A phenylalanine in a loop near the end of the chain was the most distinctive residue of this site on a phage tail protein from Enterobacterales. Just beyond it ran a short terminal strand.

The target sequence: MSTMVIIDGDPLQFSAQFGDSTVTPTGSLRISGSGEATIAEKKICIVGDEKKVSVAATYIKGAFTTPGKGTLTIVSLAADQQAAFATAQTPIIVRGSQFSAQFTPETPAQNPGGQPAPMTPAAGTGTFTNMQSFVTAG

The starting binder, a 92-residue miniprotein: DLEEFFKNVKRVRVRLRRKSPDEQRYEATFENDKGEKKTLYLDLNFRNLSKRQRRRLRRLYKKYKKRIENSKDPLKEFIELFLALLDEAQKQ

Predicted structure:
Amino acid sequence: MSTMVIIDGDPLQFSAQFGDSTVTPTGSLRISGSGEATIAEKKICIVGDEKKVSVAATYIKGAFTTPGKGTLTIVSLAADQQAAFATAQTPIIVRGSQFSAQFTPETPAQNPGGQPAPMTPAAGTGTFTNMQSFVTAG
Amino acid sequence: DLEEFFKNVKRVRVRLRRKSPDEQRYEATFENDKGEKKTLYLDLNFRNLSKRQRRRLRRLYKKYKKRIENSKDPLKEFIELFLALLDEAQKQ
């Protein structure tokens, strides 16, 4: 398990499946860091920064093959993605394993008859990638 | 909940050890008044650090080890070591 510190601008990836929906991101796949400390002139990500992740996406769902639209968000970090190294007593984000994610439909996918899919949010996962290899913490 | 464990730390030990050929680990093991232990760490990759930077990091470690182990608030002091190490390691 990697405990590389996650910094401002680090990439992230979401699972392709959220429930029975296949989701394709269309927006920026980065986390923004707000920590006071920096690594390579980028702010460290602290717990809470994941809540600012909001990525536009398209999706299809079973027979609803005309794509809809929605938003990918992070629901919670795993415990192995958090380390207690913040001066404000806020844990910092490290790579760890996987976070819990949610896809929230906003424009429904449609079937061939033009009928809309149910717009129930669905759960998925995701991971960070660390661009820096200088610092790990845990 | 990290804050509950750290309210009643009675003992801390700080050490520096080699994690891999290019990485050094700064770690602190905290023990609370219930005998529970947690270890926190910071690893720095020294591959691109000069000999002067490495010497400065070792001086920081020695200074902060005493501060942390003698502190009424060792978690705060370990976080200060973390920040000092990052700052020093990134000077040119």

That phenylalanine was the target's F134. The binder's third strand paired with the target backbone from F134 to G138, while its third helix covered target residues including I39, F85 and A86. All structures here were predicted, and all outcomes were computed from them rather than measured. Each trial made replacements in the template, the best binder so far.

## Trial 1

N45D, I79T, A89S and Q90K came first. N45 had paired with the target's F134 backbone, I79 had covered its F85 and A86, and A89 had rested on F134. Q90 had touched target I39 and F134 and hydrogen-bonded to the backbone of T38 and A40.

The variant scored far below the template, with no reliable placement. Three changes around F134 may have been too disruptive.

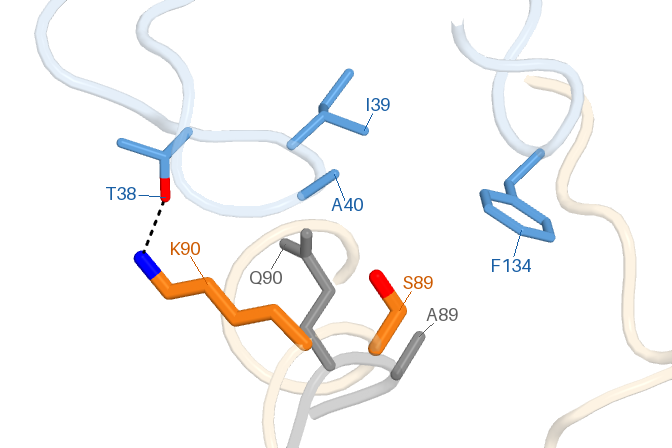
Q90K and A89S beside target T38, I39, A40 and F134, with old side chains gray, new ones orange and target residues blue. The close-ups each come from a single predicted structure, whose polar contacts are dashed; the text follows the consensus of the predictions, so the two can differ.

## Trial 2

Y41V, F78V, I79L and Q90R followed. Y41 had hydrogen-bonded to target T3 and lain over A137 and G138. F78 and I79 had met target F85, and Q90 the T38–A40 loop.

This ranked far worse, and its position was uncertain. Losing two aromatic rings plausibly removed much contact surface.

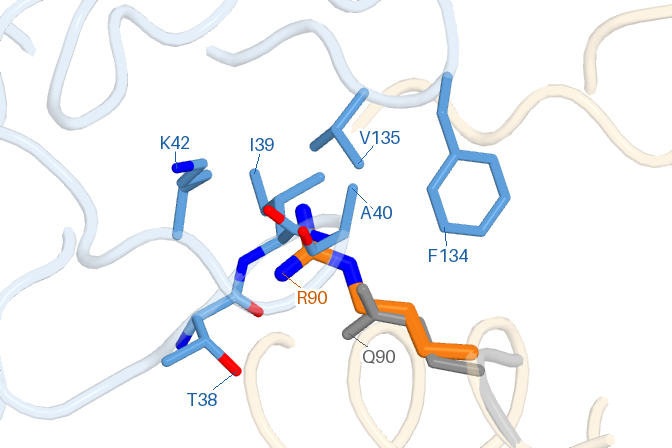
Q90R, overlaid on the template's pose, near target T38, I39, A40 and F134.

## Trial 3

The replacements were L2E, L40V, D43Y and F82L. Both leucines had grazed target A84, D43 had hydrogen-bonded to T136, and F82 had contacted F85 and I92.

The design underperformed badly in silico. Without a dependable complex, the cause remained unclear.

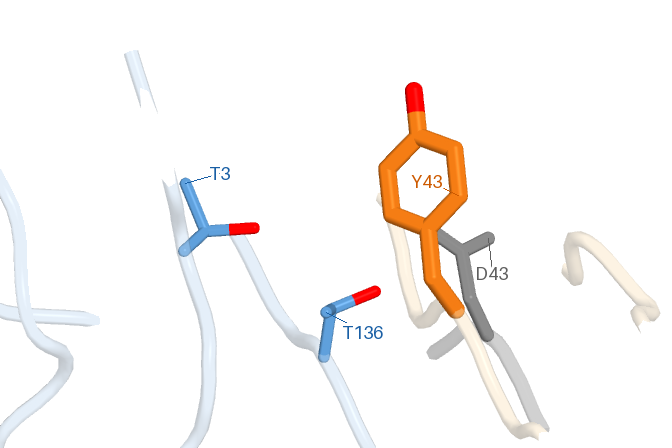
D43Y, overlaid on the template's pose, near target T3 and T136.

## Trial 4

Next were E23T, L42V, A89V and Q90Y. E23 and L42 had brushed the target's terminal strand, while A89 and Q90 had flanked its F134.

A far poorer predicted binder resulted, with no clear docking position. Larger side chains may have crowded F134.

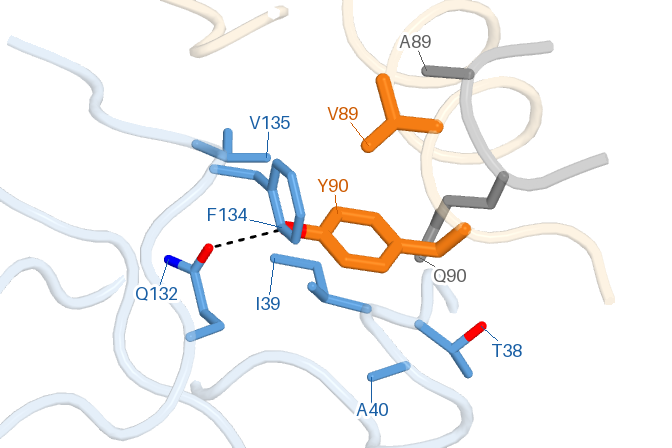
Q90Y and A89V near target T38, I39, A40 and F134.

## Trial 5

D43E lengthened the acid bonded to target T136, and L83F enlarged a residue that had skimmed target A37.

The pair ranked worse. E43 kept its bonds and F83 pressed against A37, but the binder shifted, and A89 and Q90 lost target F134. The added bulk may have displaced the helix.

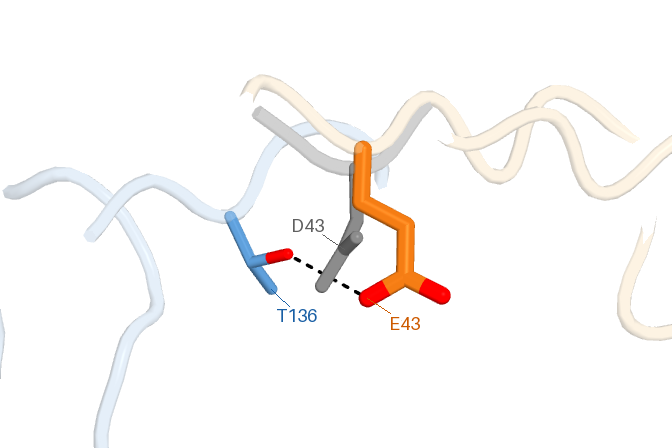
D43E beside target T136.

## Trial 6

D43E, facing target T136, was combined with L86Y, where leucine had rested against target V135.

The score fell far below the template's, and no trustworthy complex emerged. Since E43 had allowed docking before, the bulky tyrosine was the likelier cause.

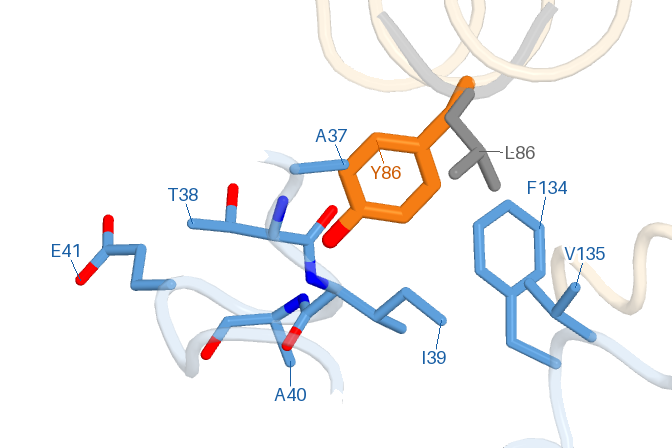
L86Y, overlaid on the template's pose, near target I39, F134 and V135.

## Trial 7

L40M and F82M introduced two methionines. L40 had lightly touched target A84 and G138, and F82 had leaned on F85 and I92.

This design ranked far worse. M40 reached target A84 and F85, M82 moved to A86, and new contacts formed elsewhere, though Y41 lost A137. These contacts did not readily explain so large a drop.

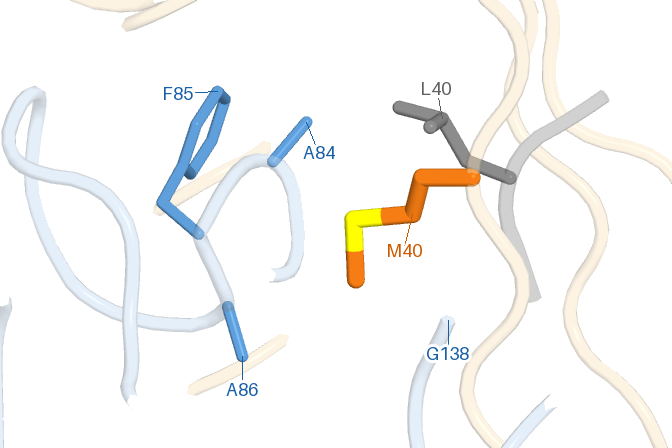
L40M among target A84, F85, A86 and G138.

## Trial 8

This trial combined E3R, L44A, N45P and L75Y. E3 and L75 had no steady partners, L44 had contacted target V135, and N45 had paired with F134.

It underperformed heavily in silico and could not be placed reliably. Proline lacks a backbone NH, so it probably disrupted the strand pairing.

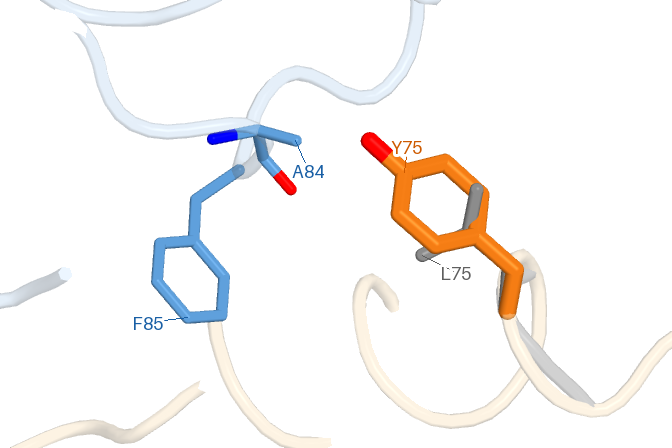
L75Y, overlaid on the template's pose, near target A84 and F85.

## Trial 9

L44M altered a partner of target V135, and F82Y added a hydroxyl to the ring against target F85 and I92.

Predicted binding was far poorer, and the pose uncertain. This nonpolar patch may have had little room for longer side chains.

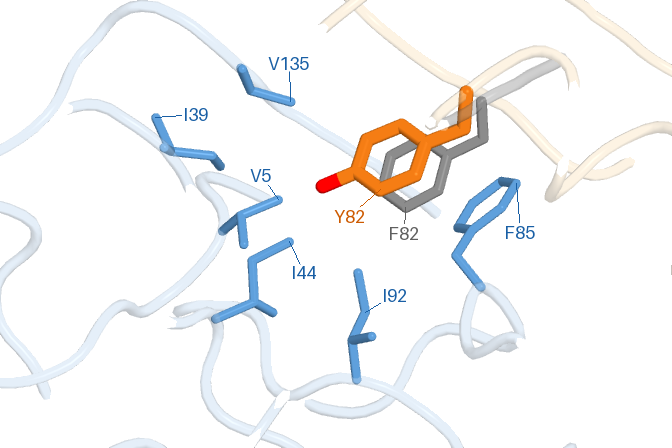
F82Y, overlaid on the template's pose, near target F85, I92 and V135.

## Trial 10

Y41W and L44S both fell in the third strand, where Y41 had bonded to target T3 and L44 had covered V135.

The variant scored far below the template, without a credible pose. Losing both the tyrosine hydroxyl and leucine's nonpolar surface could have loosened the strand.

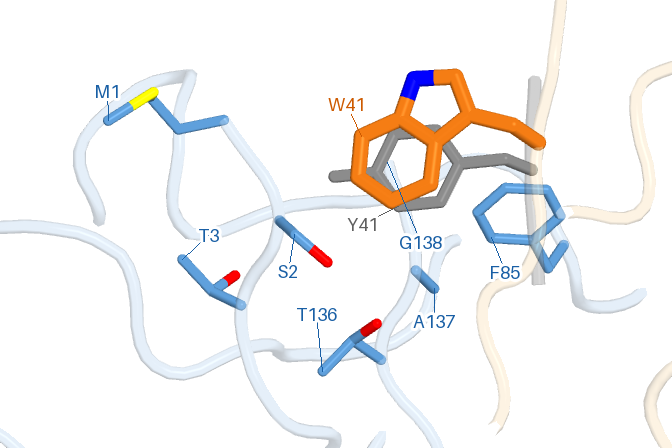
Y41W near target T3, T136, A137 and G138.

## Trial 11

I79E and L86M changed helix residues that had touched target F85 and A86, and target V135, respectively.

They ranked worse. M86 reached target I39 as well as V135, but E79 only grazed its partners. Amid gains elsewhere, Y41 lost A137 and Q90 lost F134. A long, charged side chain perhaps suited position 79 poorly.

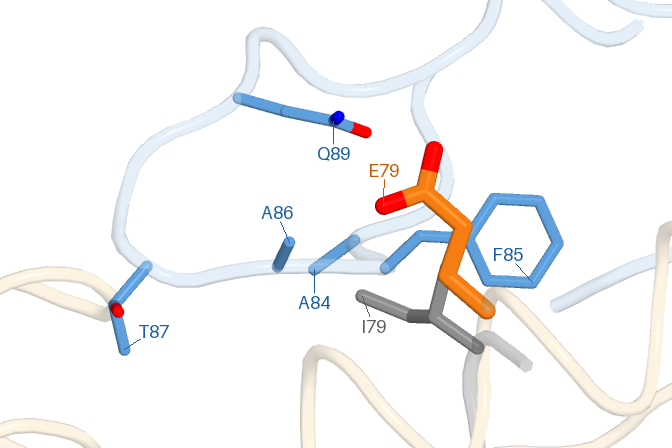
I79E near target F85, A86 and T87.

## Trial 12

L44Q put an amide where leucine had met target V135, and F78L removed a ring that had met target F85.

The result was a much poorer predicted binder, with no settled placement. Both nonpolar contacts were probably weakened.

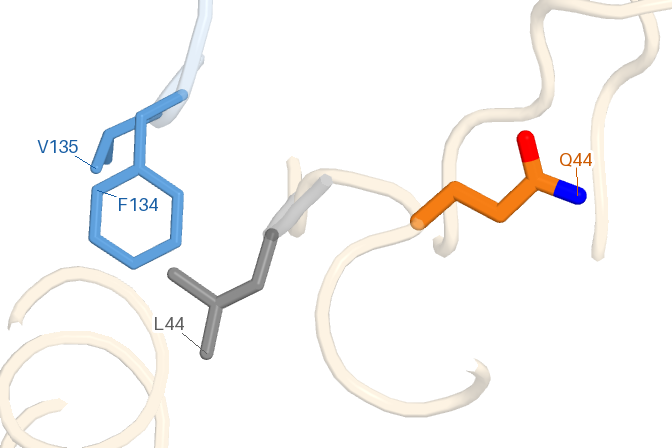
L44Q, overlaid on the template's pose, near target F134 and V135.

## Trial 13

L75G removed a side chain with no steady partner, and Q90F replaced the amide bonded to target T38 and A40.

This ranked far worse, and the docking was unreliable. Phenylalanine cannot make those hydrogen bonds, which may have contributed.

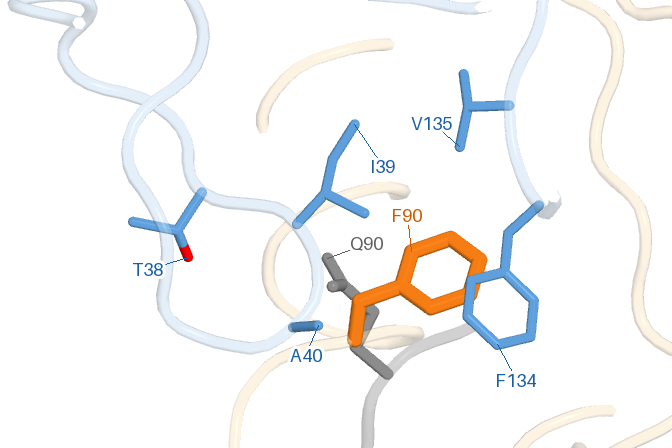
Q90F near target T38, I39, A40 and F134.

## Trial 14

L2I, T39I, F78Y and Q90E came together. L2 and T39 had brushed target A84 and G138, respectively. F78 had contacted target F85, and Q90 the T38–A40 loop.

The design scored far below the template and lacked a convincing pose. Glutamate resembles glutamine but cannot donate hydrogen bonds to backbone carbonyls, one possible reason.

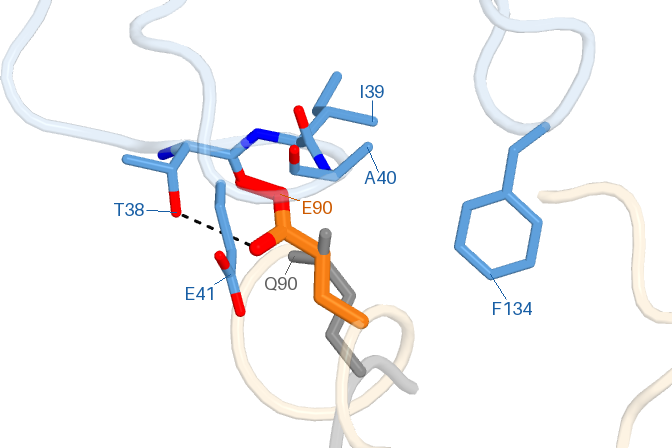
Q90E near target T38, I39, A40 and F134.

## Trial 15

L42D and D43N changed neighbours in the third strand. L42 had skimmed target V135 to A137, and D43 had paired with T136.

The variant underperformed in silico. D42 found no steady partner, and the pairing slid by two residues: binder N43 met target G138, N45 met T136, and R47 met F134. Y41 lost its hold on the strand's end. A charge facing target V135 may have disfavored the original alignment.

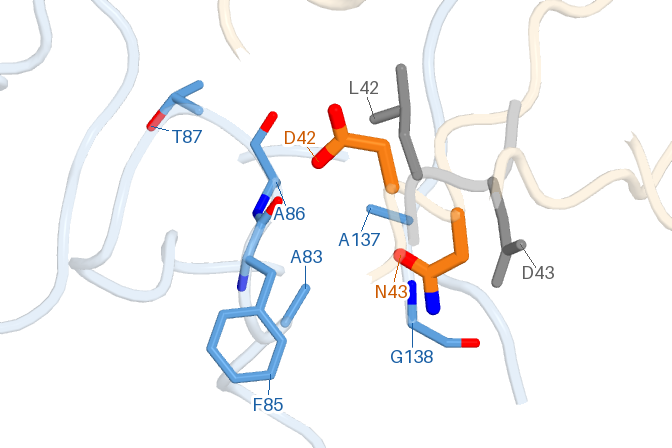
D43N and L42D near target F85, A137 and G138, with the old binder overlaid on the new pose.

## Trial 16

D43E, opposite target T136, was joined by I79S, where isoleucine had covered target F85 and A86.

The pair scored far above the template and took its place. E43 kept its bonds, and S79 hydrogen-bonded to the target's A86 backbone. Binder F46 gained target F134 and V135, while A89 and Q90 lost F134. The small hydroxyl plausibly let the helix settle against the loop, although neither replacement was tested alone.

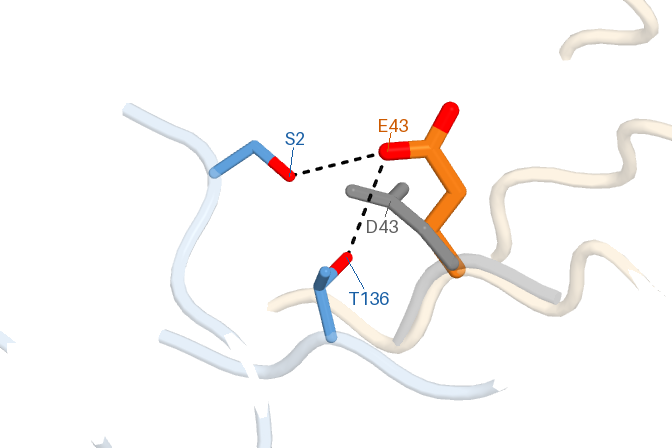
D43E near target S2 and T136.

## Trial 17

F6Y, E23R, L75Y and F82G were made in the new template. F6 and L75 had grazed target A84, E23 had no steady partner, and F82 had contacted target I92.

This ranked better, and all four were kept. Y75 bonded to the target's A84 backbone and lay against A86. Y6 still grazed A84, R23 remained unpartnered, and G82 brushed F85. Binder L42, L44 and N45 gained contacts at target F134 and V135, though a few others went, including E43's side-chain bond. Removing the ring at 82 may have let the strand sit closer. L75Y had also appeared in trial 8, so its value probably depended on context.

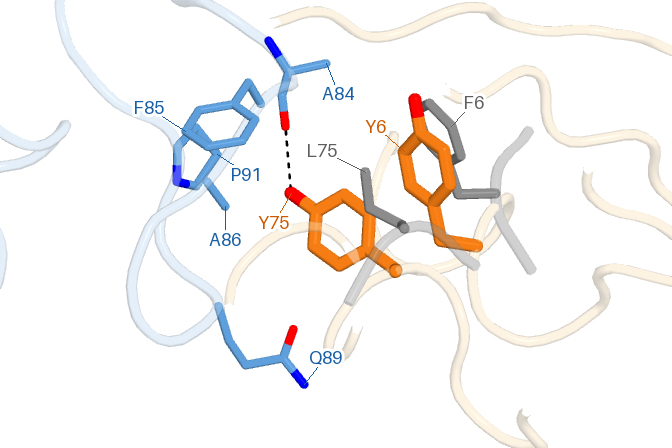
L75Y and F6Y near target A84, F85 and A86.

## What the target wanted

The best design carried F6Y, E23R, D43E, L75Y, I79S and F82G. It ranked far better than the start, with a confidently predicted interface.

Its sequence: DLEEFYKNVKRVRVRLRRKSPDRQRYEATFENDKGEKKTLYLELNFRNLSKRQRRRLRRLYKKYKKRIENSKDPYKEFSELGLALLDEAQKQ

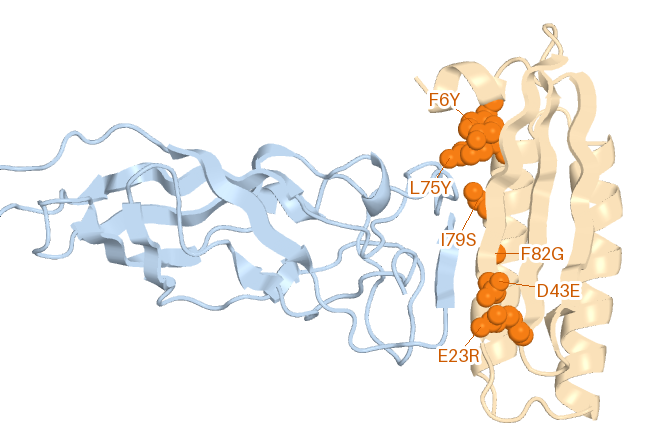
The final complex, with the target pale blue, the binder pale orange and side chains changed from the start as orange spheres.

The predictions favored a binder strand paired with target F134 to G138 through Y41, E43 and N45. Y41 offered both a ring and a bond to target T3. Leucines at binder positions 42, 44 and 86 covered target V135, while F46 and A89 helped surround F134.

Along the helix, they favored F78 against target F85 and side chains that bonded to exposed target backbone: Y75 to A84, S79 to A86, and Q90 to T38 and A40. Glycine was accepted at 82.

They disfavored proline or an inward-facing charge in the pairing strand, and added bulk at 83 or 86. Every variant that replaced Y41, L44, N45, F78 or Q90 ranked far worse, though always alongside other changes, so no single position could take the blame.